The target was RNA polymerase subunit sigma-70 from Alistipes, possibly a single domain of it: MAPEDQLLLKAISEGNHLAFEKLYKEYFAKSYSFALYFTHSEELSKEVVAEVFLSFWKNRESLCKVKSIDSYLYVSIRNQALSMLRKKSCIRQEPIELFTLHIAAEGDDPEDKVLHEELESLVEKAFGQLPERCRMIYYLIKEERKSYREVADLLGISERTINSQMTIAKRKLTAILRDYFSSGRTPSKK

The starting design was a 93-residue minibinder: SDSELLPEDFIRLFRRLIILLEDLIDENKKEEDEDDDDDDEEDKEEAKRMKKNMKSFLKAIIRFFKFMAKTFGLDPEVIEELEEELKELMKMI

This is the structural model for those sequences.
Amino acid sequence: MAPEDQLLLKAISEGNHLAFEKLYKEYFAKSYSFALYFTHSEELSKEVVAEVFLSFWKNRESLCKVKSIDSYLYVSIRNQALSMLRKKSCIRQEPIELFTLHIAAEGDDPEDKVLHEELESLVEKAFGQLPERCRMIYYLIKEERKSYREVADLLGISERTINSQMTIAKRKLTAILRDYFSSGRTPSKK
Amino acid sequence: SDSELLPEDFIRLFRRLIILLEDLIDENKKEEDEDDDDDDEEDKEEAKRMKKNMKSFLKAIIRFFKFMAKTFGLDPEVIEELEEELKELMKMI
């Protein structure tokens, strides 16, 4: 963990609100992105991140034991997301176009808006159908570009487990993409 | 519906798309290398159609990415990186 982060954690543990605000600003986007990968819900992701950072502040006196802010946040977000998903499992079945993009740029082409919506739908469908463990591991390996060992240490699992989960993730993702491309669906012709 | 979209959201979308396509291409290559000569014509025709659709899709993605990059004034270094990755995918198909 960087020396600057260690100083930040020490200040937070001593009740420094400005240090906490700095940490929040530095890690919010990454935390939100990770929660979103898990929940597929903007509203739920905001809730998860809020609860994680509130808990982080409430438990600030224990922060001296934190060896990695990334590890603490990833584990905390996963656990909080699982907790919230269990409580809302009976209502969670509303598939949402969570990140519908609205393009109002010059050359406002209806085909570009349809393409964007189709791309978001494809990506959301692919990742949304992964089992939660597969999705989290795939995210850390592929998007965060962590090594298998780093992810193993972060999540407290073996590299063998990571390898099997990546195999499962790739198999499911490629099946979805093959179905998409075999069905003759293509983005608009522009 | 009323969500405000950030330039980071577009970059993340394209990066996710590149990751997905890379995995698909890699898996397709593994299957091609492991296939014997007993593939029927239906399997070969489906593979051709999928490859054609992937190329068409990727061409549309590259055009759309350039449009979005111009529209939102994205960082030139990020634009060049992602565009090069997309073009590399096209070559790998």

The binder met the target with two helices. Hydrophobic side chains from both covered a surface running from the target's L115 and L119 through V123 and F127 to F181, while polar ones reached its Y138, K142, E143 and R178. All structures and binding outcomes here were computed, and none was checked by experiment.

The first round paired I19A with M54F. The binder's I19 lay against the target's Y138, K142 and E143, and its M54 against F181. Predicted binding strength shrank sharply, and no reliable bound arrangement emerged. Alanine may have left a gap, or phenylalanine may have crowded F181.

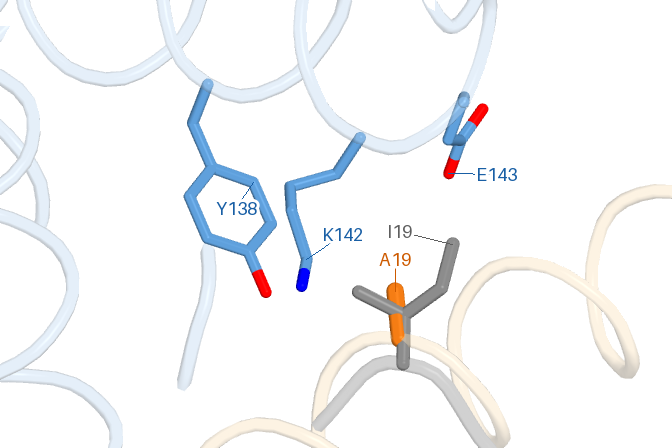
I19A beside the target's Y138, K142 and E143, with the old side chain gray, the new one orange and target residues blue. Each close-up shows one of several predicted models, with close polar atoms joined by dashes; the text follows the consensus of the predictions, so the two can differ.

Round two tried L20F and N28E. L20 sat among the target's V123, A126, F127 and L173, and N28 hydrogen-bonded to its R178. The variant was predicted to perform worse than the starting design. F20 added Y138 and E28 formed a salt bridge with R178, but the binder's F57 lost the target's L122. Perhaps the larger ring shifted the helices.

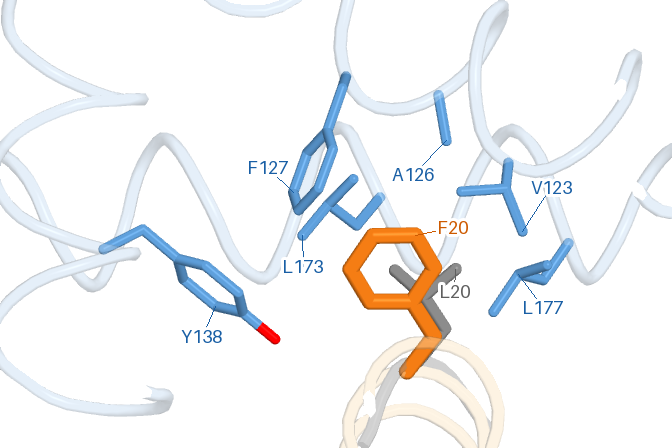
L20F among the target's V123, A126, F127, Y138 and L173.

Round three brought D9N and A60I. D9 had no stable partner, and A60 touched the target's P187. Computed affinity turned out higher, and both edits were kept. N9 hydrogen-bonded to the target's E42 and touched F99, while I60 reached L115 as well as P187. Removing a negative charge near E42 could have helped, as could the added hydrophobic bulk.

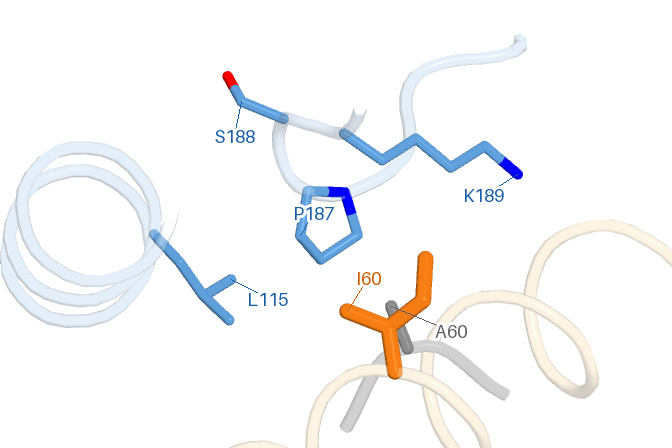
A60I near the target's L115 and P187.

Round four combined E8Y with L20F. E8 only grazed the target's Y32, and L20 occupied the pocket by F127. Predicted binding weakened. Y8 found the target's L36 and F20 again reached Y138, but the binder's L17 lost L119. Two setbacks with L20F suggested that the pocket preferred leucine, although that edit was never tried alone.

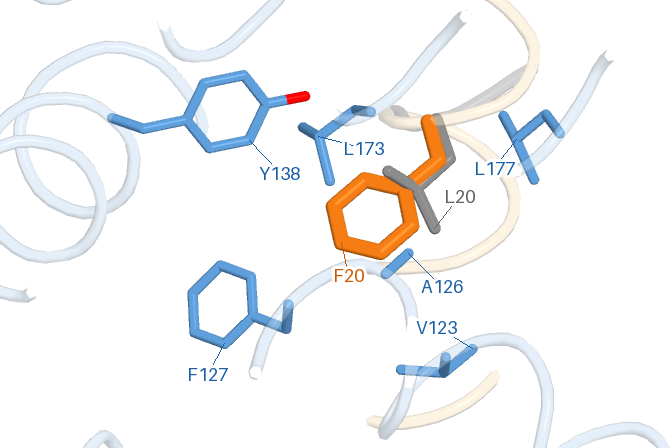
L20F in the pocket of the target's V123, F127, L173 and L177.

Round five made E8L and E46A, replacing binder glutamates that just brushed the target's Y32 and S182, respectively. In the model, this variant outperformed the best design so far, and both edits stayed. L8 rested on the target's F28 and A29, while A46 had no lasting contact. Leucine plausibly suited that nonpolar patch, though either edit could have contributed.

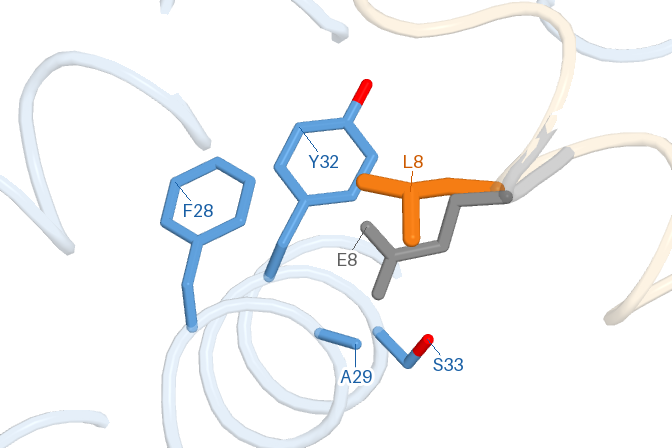
E8L beside the target's F28, A29 and Y32.

Round six tested L6F and I60V. L6 had no regular partner, and I60 touched the target's L115 and P187. Expected affinity was essentially unchanged, so neither edit was kept. Neither new residue held a contact, which hinted that the reach of I60 was dispensable.

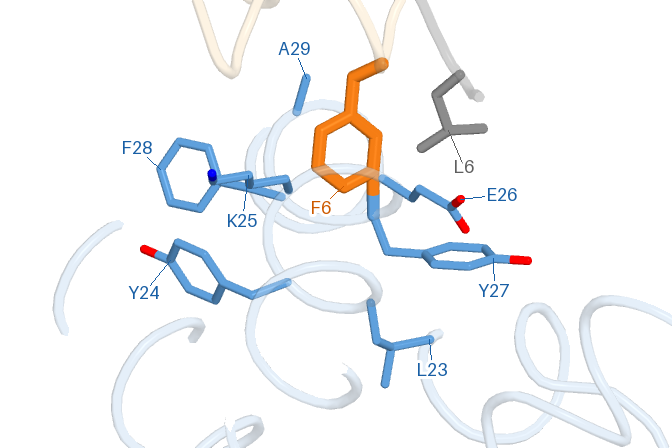
L6F near target residues L23 through A29, with the old binder overlaid on the new pose.

Round seven introduced R12W and E22Y. R12 lay along the target's L36 and Y37, and E22 skimmed its K142. Modelled binding strength fell. W12 kept the same neighbors and Y22 found none, while the binder's L20 lost V123. The added bulk may have disturbed the first helix's seating.

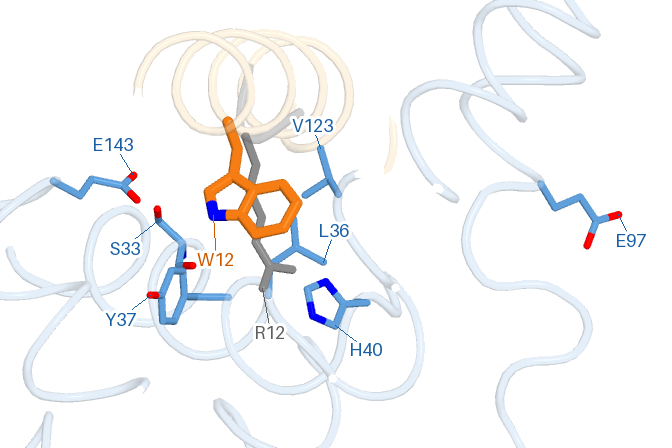
R12W beside the target's S33, L36 and Y37.

Round eight joined D23L and L24R. D23 hydrogen-bonded to the target's Y138, formed a salt bridge with K142 and touched K170. L24 nestled among the target's T174, L177, R178 and F181. The variant was predicted to perform far worse than the best design so far, and it could not be placed with confidence. R24 would have put a positive charge into a largely hydrophobic contact beside R178, a likely cost, though the loss of D23 may also have mattered.

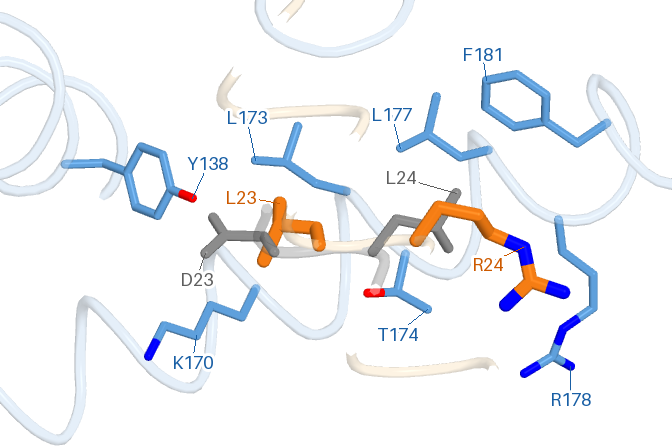
D23L and L24R facing the target's Y138, K170, T174, L177, R178 and F181.

Round nine tried L8I and F14H. L8 rested on the target's F28 and A29, and F14 was at the fringe of its L119. Computed affinity came out about the same, and the edits were dropped. I8 kept both partners and H14 had none, as might be expected of a conservative swap and a peripheral one.

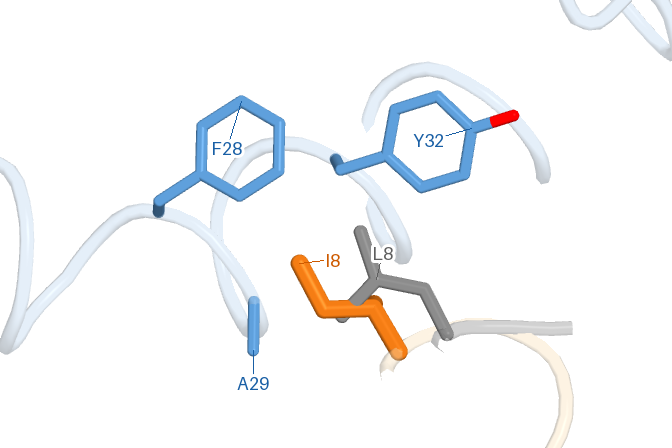
L8I beside the target's F28, A29 and Y32.

Round ten brought I61E and M68L. I61 touched the target's L119, while M68 had no consistent contact in this design. Predicted binding strength shrank. E61 hydrogen-bonded to the target's H116 instead, and L68 remained unengaged. The binder's L13 lost L119, and both L13 and L17 lost V123, so a charge at 61 probably unsettled the hydrophobic center.

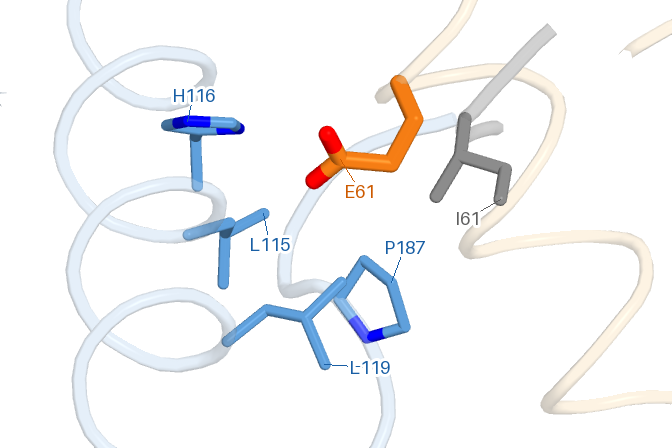
I61E near the target's L115, H116 and L119.

Round eleven paired R12L with D23E. R12 lay along the target's L36 and Y37, and D23 engaged its Y138, K142 and K170. The variant was modelled as on par with the best design so far and was set aside. L12 moved to the target's S33, while E23 preserved the aspartate's interactions, presumably because it offered the same carboxylate.

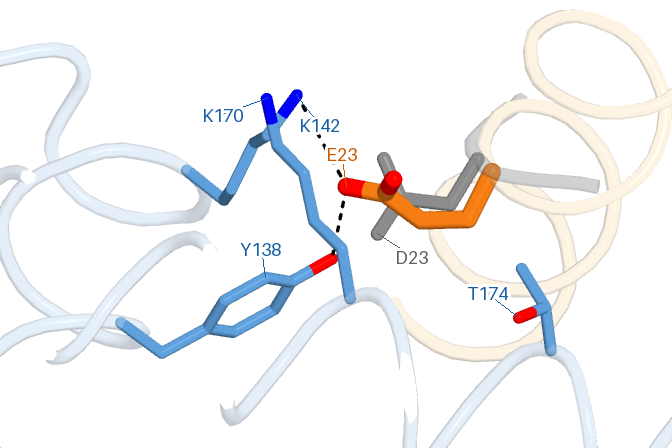
D23E among the target's Y138, K142, K170 and T174.

Round twelve made L5M and F67K. L5 touched the target's Y32 and K46, and F67 made only glancing contact with its D112. Predicted affinity turned out higher, and both edits were carried forward. M5 added the target's F28, and K67 formed salt bridges with D109 and D112. Lysine was a natural match for that acidic patch, but methionine's longer reach may have shared the credit.

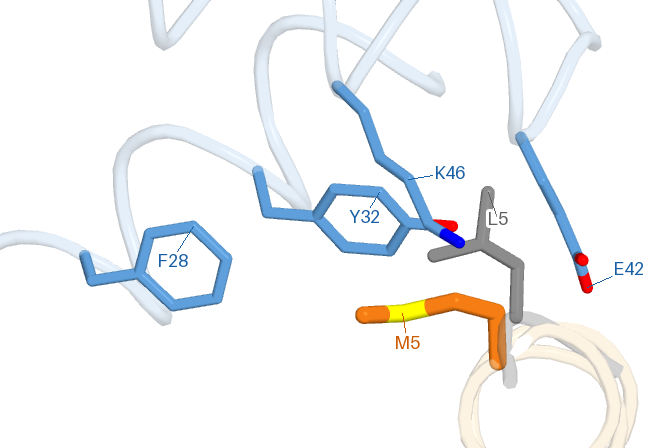
L5M beside the target's F28, Y32 and K46.

Round thirteen tested R16Q and D23Y. R16 ran along the target's Y37, V123 and F127 and paired with E143, while D23 bonded to Y138 and K142. Computed binding weakened. Q16 kept the packing and Y23 lay against Y138, K170 and L173, but both salt bridges and the hydrogen bond vanished. Losing the charge at 16 was one plausible cause, and tyrosine's bulk another.

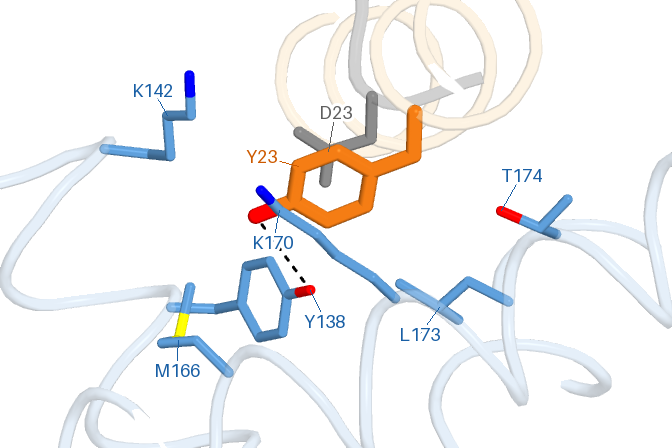
D23Y among the target's Y138, K142, K170 and L173.

Round fourteen combined L21R with D23N. L21 leaned on the target's F181, and D23 held its polar links to Y138 and K142. The variant was predicted to fare far worse than the best design so far, with no trustworthy pose. Forcing arginine into the hydrophobic cluster around F181 seemed more disruptive than the modest change to asparagine, though the two were not separated.

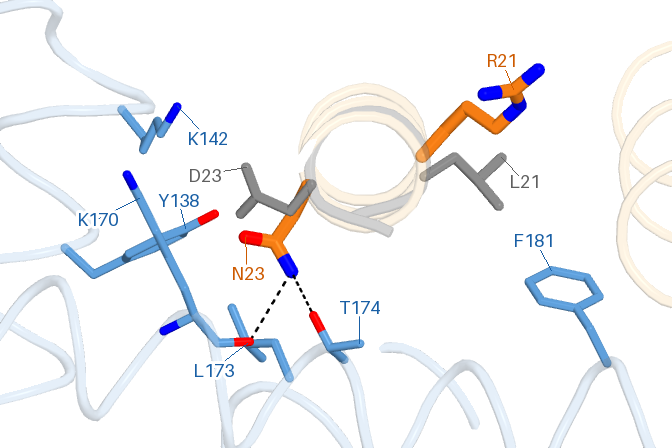
D23N and L21R facing the target's Y138, K142, K170 and F181.

Round fifteen introduced D23G and F64Y. D23 was still bonded to the target's Y138 and K142, and F64 sat among its D112, L115, H116 and L119. Expected affinity was roughly unchanged, and neither edit was retained. G23 gave up the aspartate's contacts, while Y64 kept its neighbors and gained a hydrogen bond to H116. Either that gain offset the loss or D23 mattered less than its contacts implied. This pointed further toward the arginines in rounds eight and fourteen.

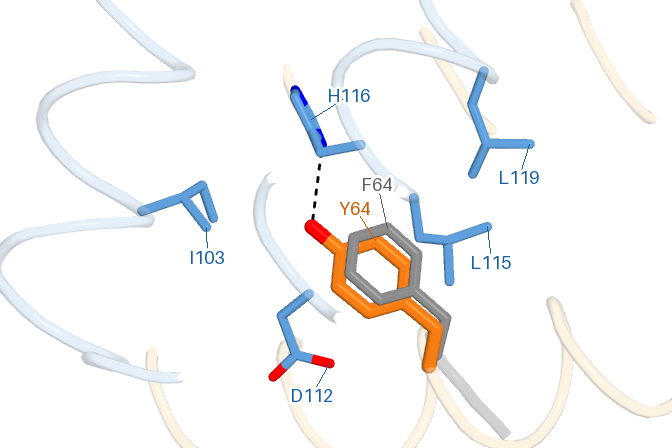
F64Y among the target's D112, L115, H116 and L119.

Round sixteen tried I19F and D23E. I19 lay against the target's Y138, K142 and E143, and D23 engaged Y138, K142 and K170. Predicted binding strength held about level, so the edits were not adopted. F19 kept K142 and E143 but lost Y138, and E23 again reproduced the aspartate's bonds. Position 19 apparently had room for a ring.

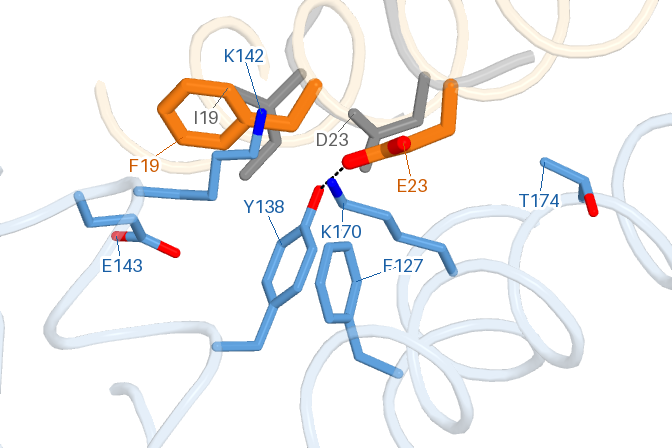
D23E and I19F beside the target's Y138, K142, E143 and K170.

The best design overall came from round twelve. It carried L5M, E8L, D9N, E46A, A60I and F67K, and its predicted binding was far better than at the start: SDSEMLPLNFIRLFRRLIILLEDLIDENKKEEDEDDDDDDEEDKEAAKRMKKNMKSFLKIIIRFFKKMAKTFGLDPEVIEELEEELKELMKMI

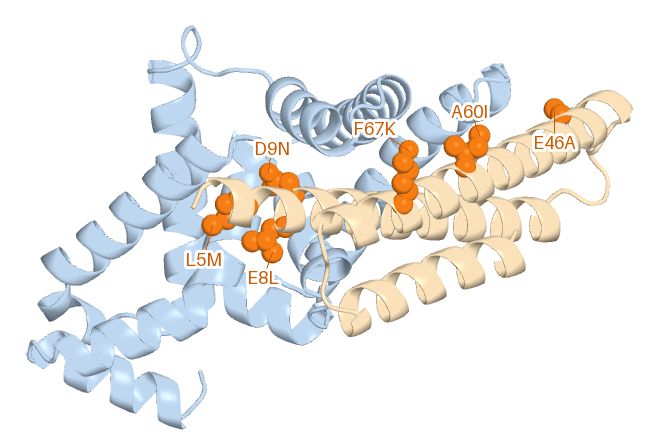
The final complex, with the target pale blue, the binder pale orange and side chains that differ from the start as orange spheres.

For this target, the predictions favored an intact hydrophobic center. The binder's L13, L17, F57, I61 and F64 surrounded the target's L119, its L20 filled the pocket by F127, and its L21, L24 and M54 gathered around F181. Polar partners lined the edges, with the binder's R16 facing E143, its N28 and E31 facing R178, and an apparently optional acid at 23 facing Y138 and K142.

The predicted gains came at the margins and always from paired edits. They included methionine at 5 and a branched aliphatic residue at 8 near the target's F28, asparagine at 9 near F99, and lysine at 67 against D109 and D112. The predictions argued most against charges at binder positions 21, 24 and 61 and a ring at 20. More tentatively, they discouraged tryptophan at 12, removing the charge at 16, and combining alanine at 19 with phenylalanine at 54.